# Changing a minibinder against pyrroline-5-carboxylate reductase

The target is pyrroline-5-carboxylate reductase from Bacillales.

Target sequence: MSINKKHVLFIGAGRMAQALIKGLDKNEFAILVGNNGNEQRLRDIKETFNVEITTHWSQEIHKMDIIILALPPESHEDILAKLSETISGQIVITVAAGIDPTYLESRLPKGTPVAWVMPNTAAKLGKSMTLYALGQHVNQELQEWIEGLICGIGEFEKVTEQQIHELTAVTSSAPAFIYRVAEALEKITLRSGVSKAQARKLVANMIAGSAEMLKTNVAPAELAGEVATPGGSTAAGLEVLDTNHLDDLLINAIEACRQKAMVQE

Starting binder sequence: MSGLTPEERRRLIAELQDEIFDLMKGAYHARHKARRGEREGEDPEAIERLYEKAERLEEAAEAVAAILEEVKAQ

In silico complex, binder last:
């Protein structure tokens, strides 16, 4: 064991676990990965990421500082029941949708520090916008550990438990809405006779450049106004979006995501 | 296209993307460590070296990103 490293157990080895592992500083974290018995997946993880693996994660709990649950929401009741039998002060973090700090605290020994961390799919490129919400027993030092776990995969923001429920659909689900818009624009571009590769280049780079403009902290309406001169073609296109209630569509889509993300009331 | 097969080009793109990830990961961790050092009152020169490390890694990532865009455009 390294004297200065925090010992992190990942329970789950799926795509989100792999993104987090890739983002970790191995000088600060000693990484152990377990799952629910898929030995080949664990060996692939060991080879890919050069980390330690275990087929018996429950036997390793006493050695760990940090437990990360990277399993589907529906697996949490059983996993937390097992953890509650062995955990004694480790911080428990979930990346599962809808599993908030209140739920985690209700299933674990009193005083257990917990957090809910929600990266998005861009984490695999180091471009996540990660939200996190803390339980009642996370002090400044433990918050620092959480930020160390996620800073390697992109930007992060601390929010309240109520806010993370409201905002997760925006950061974690709305990327899919963007991909659907891109798909529609690519189909339109293909009708002009360009290749599939050209269509991808045109649309993806337009979206990437637009995202960079938003990061200059100019309001989105102002950016749109800079493109849409009165009476021009862009203004005509925006009128179609407004007349067809784009805002309401997005509000309804986000609300549908929020309702689906809840595991327990 | 350059002299690469489609498979070689895909592999090069993936390798460049991984390199950008690793450079930015290093920069993110260096900045995080520097901010922790500020809160803990560590040596100001050590903190400054961490910020300088982060800046160098970010500049390297930008250079690799420019190469990636050239490869994707071919």
């Amino acid at each position: 064991m390294s004297i200065n490293k925090k010992h992190v157990l990942f329970i789950g080895a799926g795509r989100m676990a792999q993104a987090l592992i890739k983002g970790l500083d191995k000088n600060e974290f000693a990484i152990l990965v377990g799952n629910n018995g898929n030995e080949q997946r664990l060996r692939d993880i060991k080879e890919t990421f050069n980390v330690e693996i275990t087929t018996h994660w429950s036997q390793e709990i006493h050695k760990m500082d940090i437990i990360i649950l990277a399993l589907p929401p529906e697996s949490h009741e059983d996993i937390l029941a097992k953890l509650s039998e062995t955990i004694s002060g480790q911080i428990v973090i979930t990346v599962a949708a809808g599993i908030d700090p209140t739920y985690l605290e209700s299933r674990l020994p009193k005083g257990t520090p917990v957090a809910w961390v929600m990266p998005n799919t861009a984490a695999k490129l180091g471009k996540s916008m990660t939200l996190y919400a803390l339980g009642q027993h996370v002090n400044q030092e433990l918050q620092e550990w959480i930020e160390g776990l996620i800073c390697g995969i992109g930007e992060f923001e601390k929010v309240t438990e109520q806010q993370i429920h409201e905002l997760t659909a925006v950061t974690s689900s709305a990327p899919a809405f963007i991909y659907r818009v891109a798909e529609a624009l690519e189909k339109i571009t293909l009708r002009s006779g360009v290749s599939k590769a050209q269509a991808r280049k045109l649309v993806a780079n337009m979206i990437a450049g637009s995202a960079e403009m938003l990061k200059t902290n100019v309001a989105p309406a102002e950016l749109a106004g800079e493109v849409a001169t009165p009476g021009g073609s862009t203004a005509a296109g925006l009128e179609v979006l407004d007349t067809n209630h784009l805002d309401d569509l997005l509000i309804n889509a986000i609300e549908a995501c929020r309702q689906k993300a809840m595991v327990q009331e | 296209m350059s002299g690469l097969t489609p498979e070689e080009r895909r592999r090069l793109i993936a390798e460049l993307q991984d390199e950008i990830f690793d450079l930015m990961k290093g920069a993110y961790h260096a900045r995080h460590k520097a901010r922790r050092g500020e809160r803990e009152g560590e040596d100001p020169e050590a903190i400054e070296r961490l910020y300088e490390k982060a800046e160098r890694l970010e500049e390297a990532a930008e250079a690799v990103a420019a190469i990636l865009e050239e490869v994707k455009a071919q």

All structures and binding effects described here are computed predictions rather than laboratory measurements.

## Candidate 1: K25S and E69Q

Do K25S and E69Q together affect how the binder binds the target?

Result: They seem to. Predicted binding weakens, so the starting design remains the parent sequence, the best design so far. On the binder's first helix, Lys25 hydrogen-bonds to the backbone of target Lys22 and Leu24, whereas the short Ser25 bonds to that of target Gly152. On the second helix, position 69 only grazes target Asn205 either way. Binder Arg36 also loses its salt bridge to target Glu28.

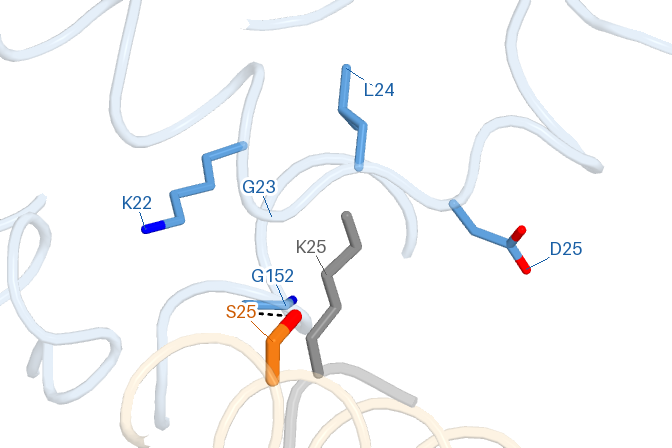
K25S is shown with the old side chain in gray, the new one in orange, and target residues including Lys22, Leu24 and Gly152 in blue. Here and below, any dashes link polar atoms that lie close in one sampled model; the text counts only contacts that most of the models share.

## Candidate 2: F21L

Is F21L favourable or unfavourable for binding?

Result: Strongly unfavourable, by prediction. Phe21, on the binder's first helix, rests against target Lys22, Gly23, Lys124, Leu125 and Gly126. With leucine, the binder cannot be placed reliably. A broad aromatic ring probably spans these two stretches of the target better than a smaller, branched side chain.

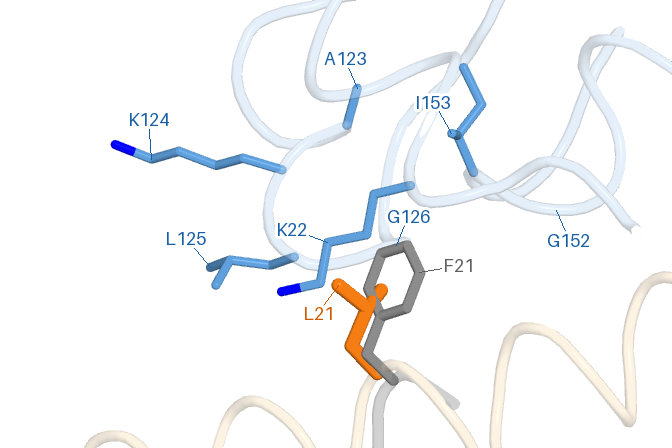
F21L is shown among target residues including Lys22, Lys124, Leu125 and Gly126.

## Candidate 3: D18E and K25S

Would a candidate with D18E and K25S bind better or worse than the parent sequence?

Result: Worse, as modelled. Asp18, on the binder's first helix, forms a salt bridge with target Lys22, which the longer Glu18 hardly contacts. Binder Ser25 bonds to the backbone of target Gly23 and Gly152, replacing the lysine's bonds. This comparison alone cannot separate the two changes.

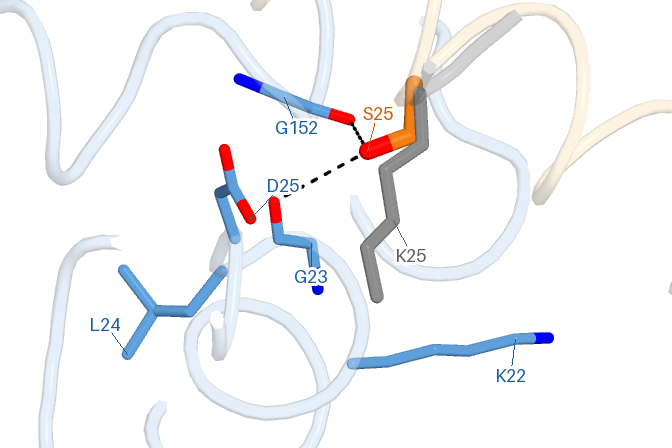
K25S is shown beside target Lys22, Gly23 and Gly152.

## Candidate 4: K25S

True or false: K25S alone would cost the binder some of its binding?

Result: False; predicted binding is about the same, and the parent sequence stays. Binder Ser25 again bonds to target Gly23 and Gly152, while binder Asp22 gains a salt bridge to target Lys22, plausibly offsetting the lysine's lost contacts. The setbacks in candidates 1 and 3 therefore seem to involve the accompanying change, alone or in combination with serine.

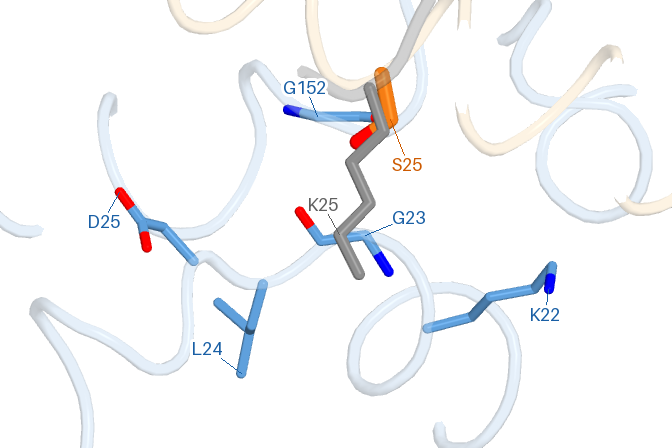
K25S is shown with target Lys22 through Asp25 and Gly152.

## Candidate 5: K25E

Does K25E affect how the binder binds the target?

Result: It seems to: predicted binding weakens sharply. Binder Lys25 donates hydrogen bonds to the backbone of target Lys22 and Leu24, but glutamate yields no dependable bound structure. Lysine and serine can both donate to backbone carbonyl oxygens. A negatively charged glutamate cannot, which may explain the difference.

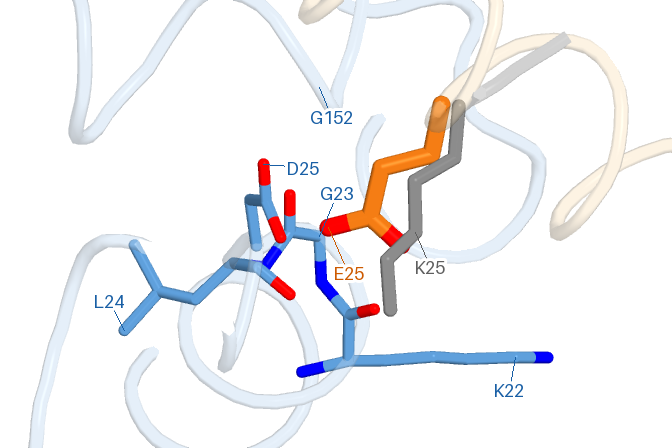
K25E is overlaid on the parent sequence's pose, near target Lys22, Gly23 and Leu24.

## Candidate 6: Y28E and H29W

Is the pairing of Y28E and H29W favourable or unfavourable for binding?

Result: Highly unfavourable in the prediction. On the binder's first helix, Tyr28 lies against target Cys151, Gly152 and Gly154. Binder His29 bonds to the backbone of target Gly23 and touches target Leu24, Asp25, Cys151 and Gly152. The candidate has no convincing placement on the target; the new charge, the tryptophan's bulk or both could be responsible.

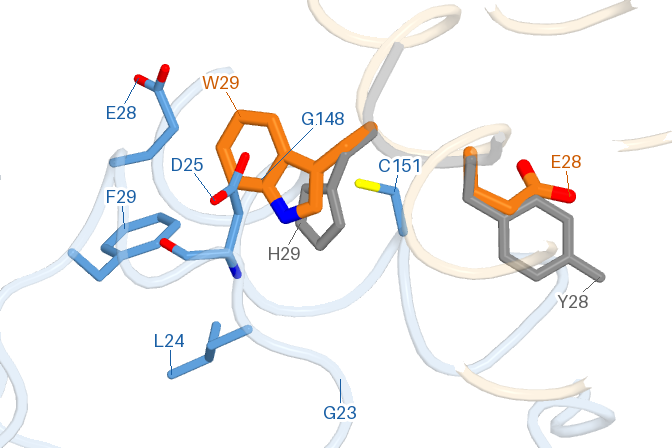
Y28E and H29W are shown near target Gly23, Leu24, Asp25 and Cys151.

## Candidate 7: Y28G

Would the Y28G candidate bind better or worse than the parent sequence?

Result: Better, by prediction, and Y28G is carried forward. Glycine gives up the tyrosine's packing against target Cys151, Gly152 and Gly154, keeping only a faint touch on Cys151. Meanwhile, binder His32 gains contact with target Gly148. Removing the ring may let the helix settle more comfortably against this glycine-rich surface.

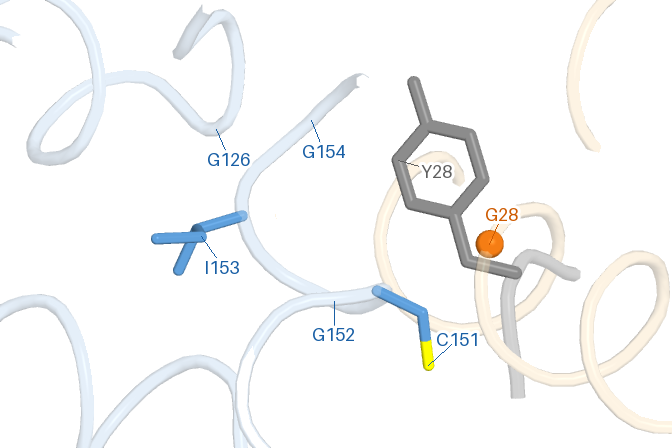
Y28G is shown opposite target Cys151, Gly152 and Gly154.

## Candidate 8: D18E and K25S

True or false: with Gly28 now in the binder, D18E and K25S would cost some binding?

Result: True, predicted binding drops, and neither change is kept. Binder Ser25 trades the lysine's bonds for bonds to target Gly23 and Gly152, and binder His29 gains contact with that same Gly152. This time binder Glu18 preserves the salt bridge to target Lys22, so losing that bridge cannot be the general explanation. The contacts leave the cause unclear.

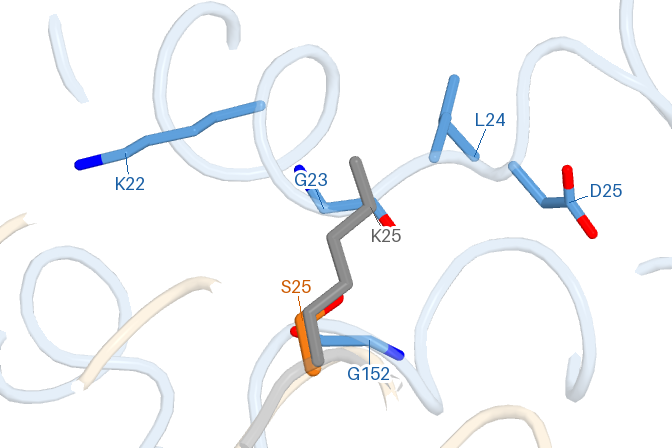
K25S is shown next to target Gly23, Leu24 and Gly152.

## Candidate 9: K33R

Does K33R affect how the binder binds the target?

Result: It doesn't appear to in the prediction, and the parent sequence stands. Lys33, on the binder's first helix, only brushes target Asp25 and Glu28, and arginine makes no lasting contact. There seems to be little at stake at this peripheral position.

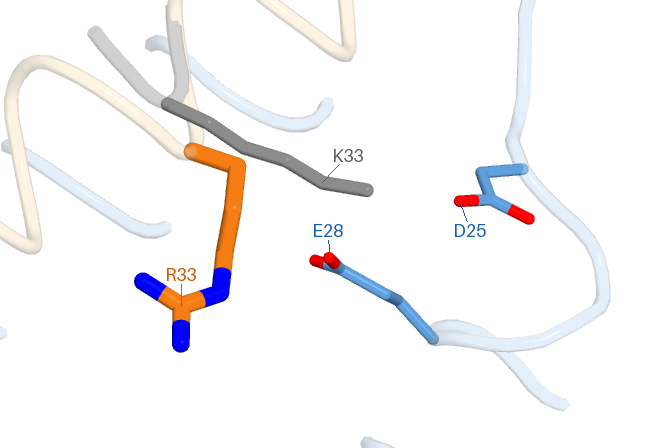
K33R is shown with target Asp25 and Glu28.

## Candidate 10: R36K

Is R36K favourable or unfavourable for binding?

Result: Neither; it looks neutral as modelled and is not adopted. Arg36, on the binder's first helix, leans on target Glu144 and forms a salt bridge with it. Lysine keeps the contact without the bridge, suggesting that this particular ion pair contributes little.

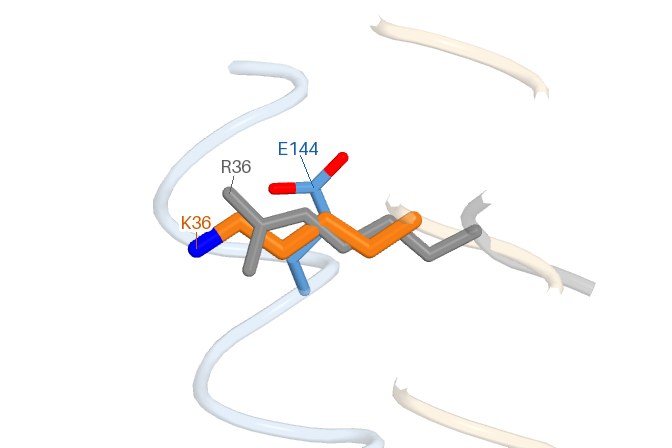
R36K is shown beside target Glu144.

## Candidate 11: F21L and G28F

Would a candidate with F21L and G28F bind better or worse than the parent sequence?

Result: Far worse, by prediction, with no trustworthy bound arrangement. The changes remove the binder's ring between target Lys22 and Leu125 and add one near target Cys151, where binder Gly28 makes only slight contact. F21L alone is already very damaging in the starting design, so the effect of G28F cannot be read from this pair.

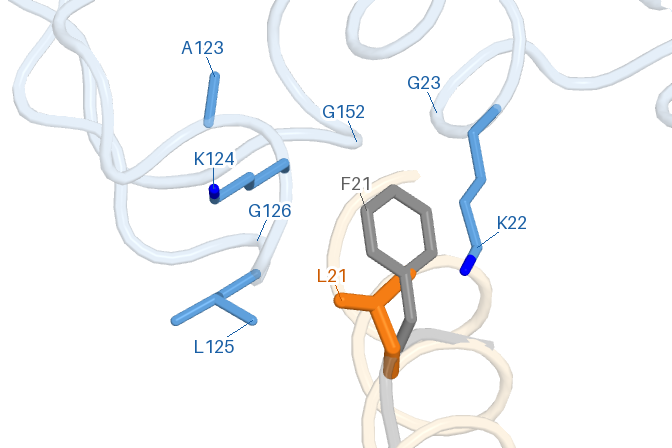
F21L is shown with target Lys22, Gly23, Leu125 and Gly126.

## Candidate 12: K25S and E69Q

True or false: K25S and E69Q would cost the Gly28 binder some of its binding?

Result: False; it gains predicted binding, and both changes join the parent sequence. Binder Ser25 bonds to the backbone of target Gly152 in place of the lysine's bonds to target Lys22 and Leu24. Binder Glu69 has no stable partner, but Gln69 lies against target Lys201 and hydrogen-bonds to target Asn205.

Binder Ile20, Phe21 and Met24 also gain contacts with target Leu125, Ile153 and Gly126, respectively, while binder His32 loses touch with target Glu144. Only Y28G distinguishes this sequence from candidate 1, so removing the tyrosine may allow a seating that suits the pair.

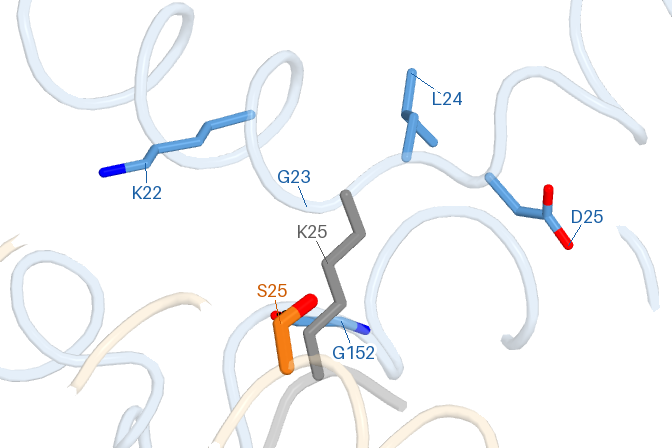
K25S is shown near target Lys22, Leu24 and Gly152.

## Candidate 13: F21L and R31K

Do F21L and R31K together affect how the binder binds the target?

Result: They seem to: predicted binding weakens greatly. Binder Leu21 still touches target Lys22, Lys124 and Leu125, but lacks the ring's contacts with target Gly23, Gly126 and Ile153. Further along the helix, binder position 31 forms a salt bridge to target Glu155 with either side chain. The bridge to target Lys22 passes from binder Asp18 to Asp22. F21L is the likelier cause, given candidate 2, though R31K is not tested alone.

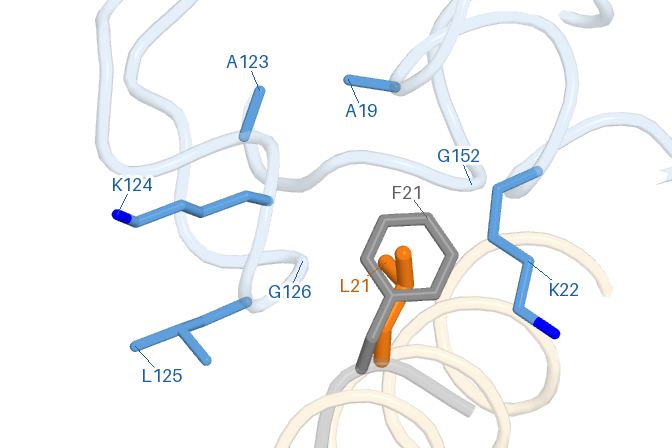
F21L is shown among target Ala19, Lys22, Lys124, Leu125 and Gly126.

## Candidate 14: M24N

Is M24N favourable or unfavourable for binding?

Result: Favourable, as computed, and M24N is carried forward. Met24, on the binder's first helix, sits against target loop residues Gly126 and Lys127. Asparagine keeps both contacts and adds a hydrogen bond to the backbone of target Leu125, so a small amide probably suits this spot better than a nonpolar chain. Binder Glu58 gains a salt bridge to target Lys127, while binder His29 and Arg36 lose their respective links to target Asp25 and Glu28.

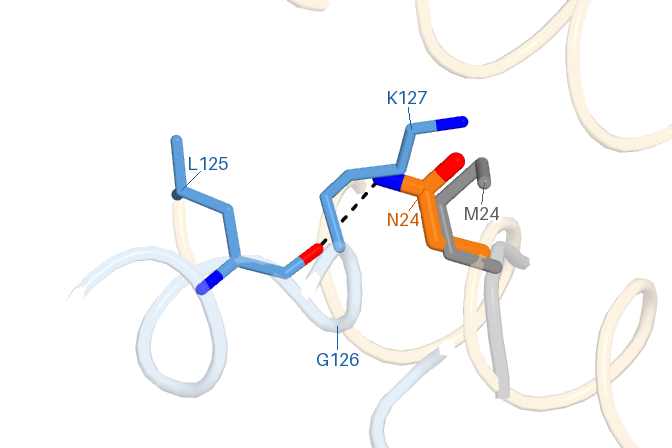
M24N is shown with target Leu125, Gly126 and Lys127.

## Candidate 15: F21Q

Would the F21Q candidate bind better or worse than the parent sequence?

Result: Worse, by prediction. Binder Gln21 touches target Lys22, Lys124 and Leu125 but misses the phenylalanine's contacts with target Gly23, Gly126 and Ile153. The salt bridge to target Lys22 again moves from binder Asp18 to Asp22. Like leucine, glutamine seems unable to cover the same surface as the ring.

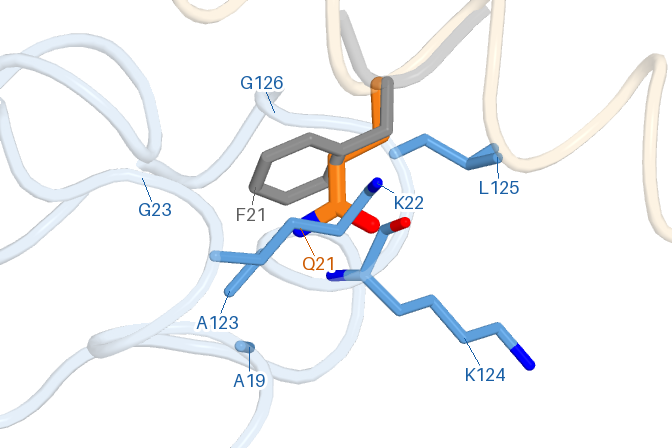
F21Q is shown beside target Lys22, Gly23, Lys124 and Leu125.

## Candidate 16: F21K and H29D

True or false: F21K and H29D would cost the binder some of its binding?

Result: True, the predicted loss is large, and neither change is kept. Binder Phe21 and His29 both contact target Gly23, the first through packing and the second through a backbone hydrogen bond. With both replaced, no reliable complex emerges. Lysine would bring positive charge near target Lys22, and aspartate would be a poor hydrogen-bond donor; either could contribute.

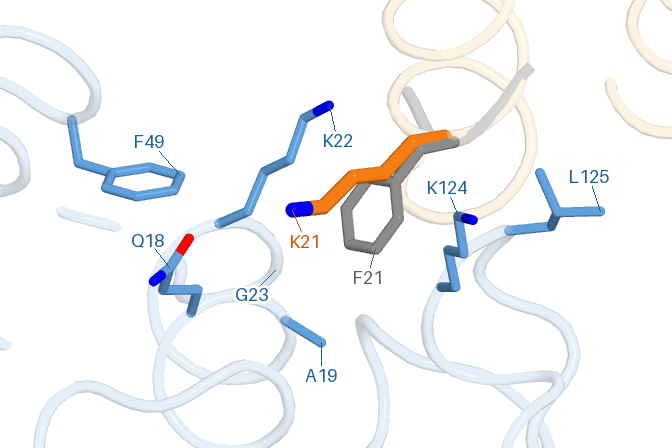
F21K is overlaid on the parent sequence's pose, near target Lys22, Gly23, Lys124 and Leu125.

## The final design

The best design is candidate 14, which carries M24N, K25S, Y28G and E69Q. It is predicted to bind far better than the starting design, with a confidently modelled interface.

Final binder sequence: MSGLTPEERRRLIAELQDEIFDLNSGAGHARHKARRGEREGEDPEAIERLYEKAERLEEAAEAVAAILQEVKAQ

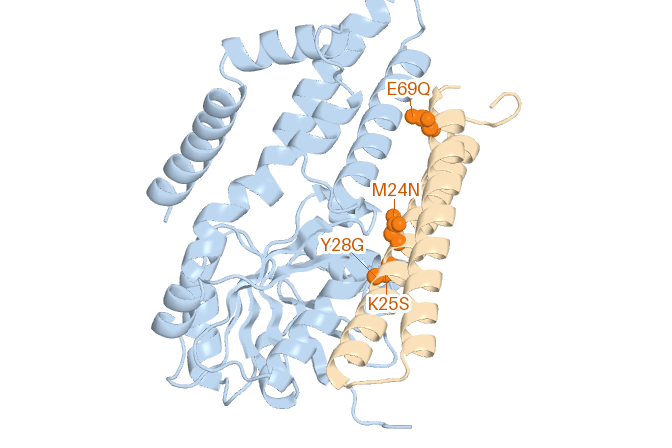
The final complex is shown with the target in pale blue, the binder in pale orange and the side chains that differ from the start as orange spheres.

## What does this target want from a binder?

The predictions favour a helix that fits closely against the target's backbone around Gly23, Gly126 and Gly152. Binder Phe21 is the clearest anchor, with neighbouring Ile20 touching target Leu125. Around it, polar side chains are favoured: binder Asn24, Ser25 and His29 hydrogen-bond to the backbone of target Leu125, Gly152 and Gly23, respectively. Glycine is preferred to tyrosine at binder position 28, and the Ser25 and Gln69 pair helps only with that glycine in place.

Modelled salt bridges surround this core, joining binder Asp18 to target Lys22, binder Arg31 and Arg35 to target Glu155, and binder Glu58 to target Lys127. Exchanging lysine and arginine at binder position 33 or 36 makes little predicted difference.

In the binder, the predictions argue against replacing Phe21 with leucine or glutamine, placing glutamate at position 25, or combining D18E with K25S. Y28E, G28F, H29W, H29D, F21K and R31K occur only in unfavourable pairs, so their individual effects remain uncertain.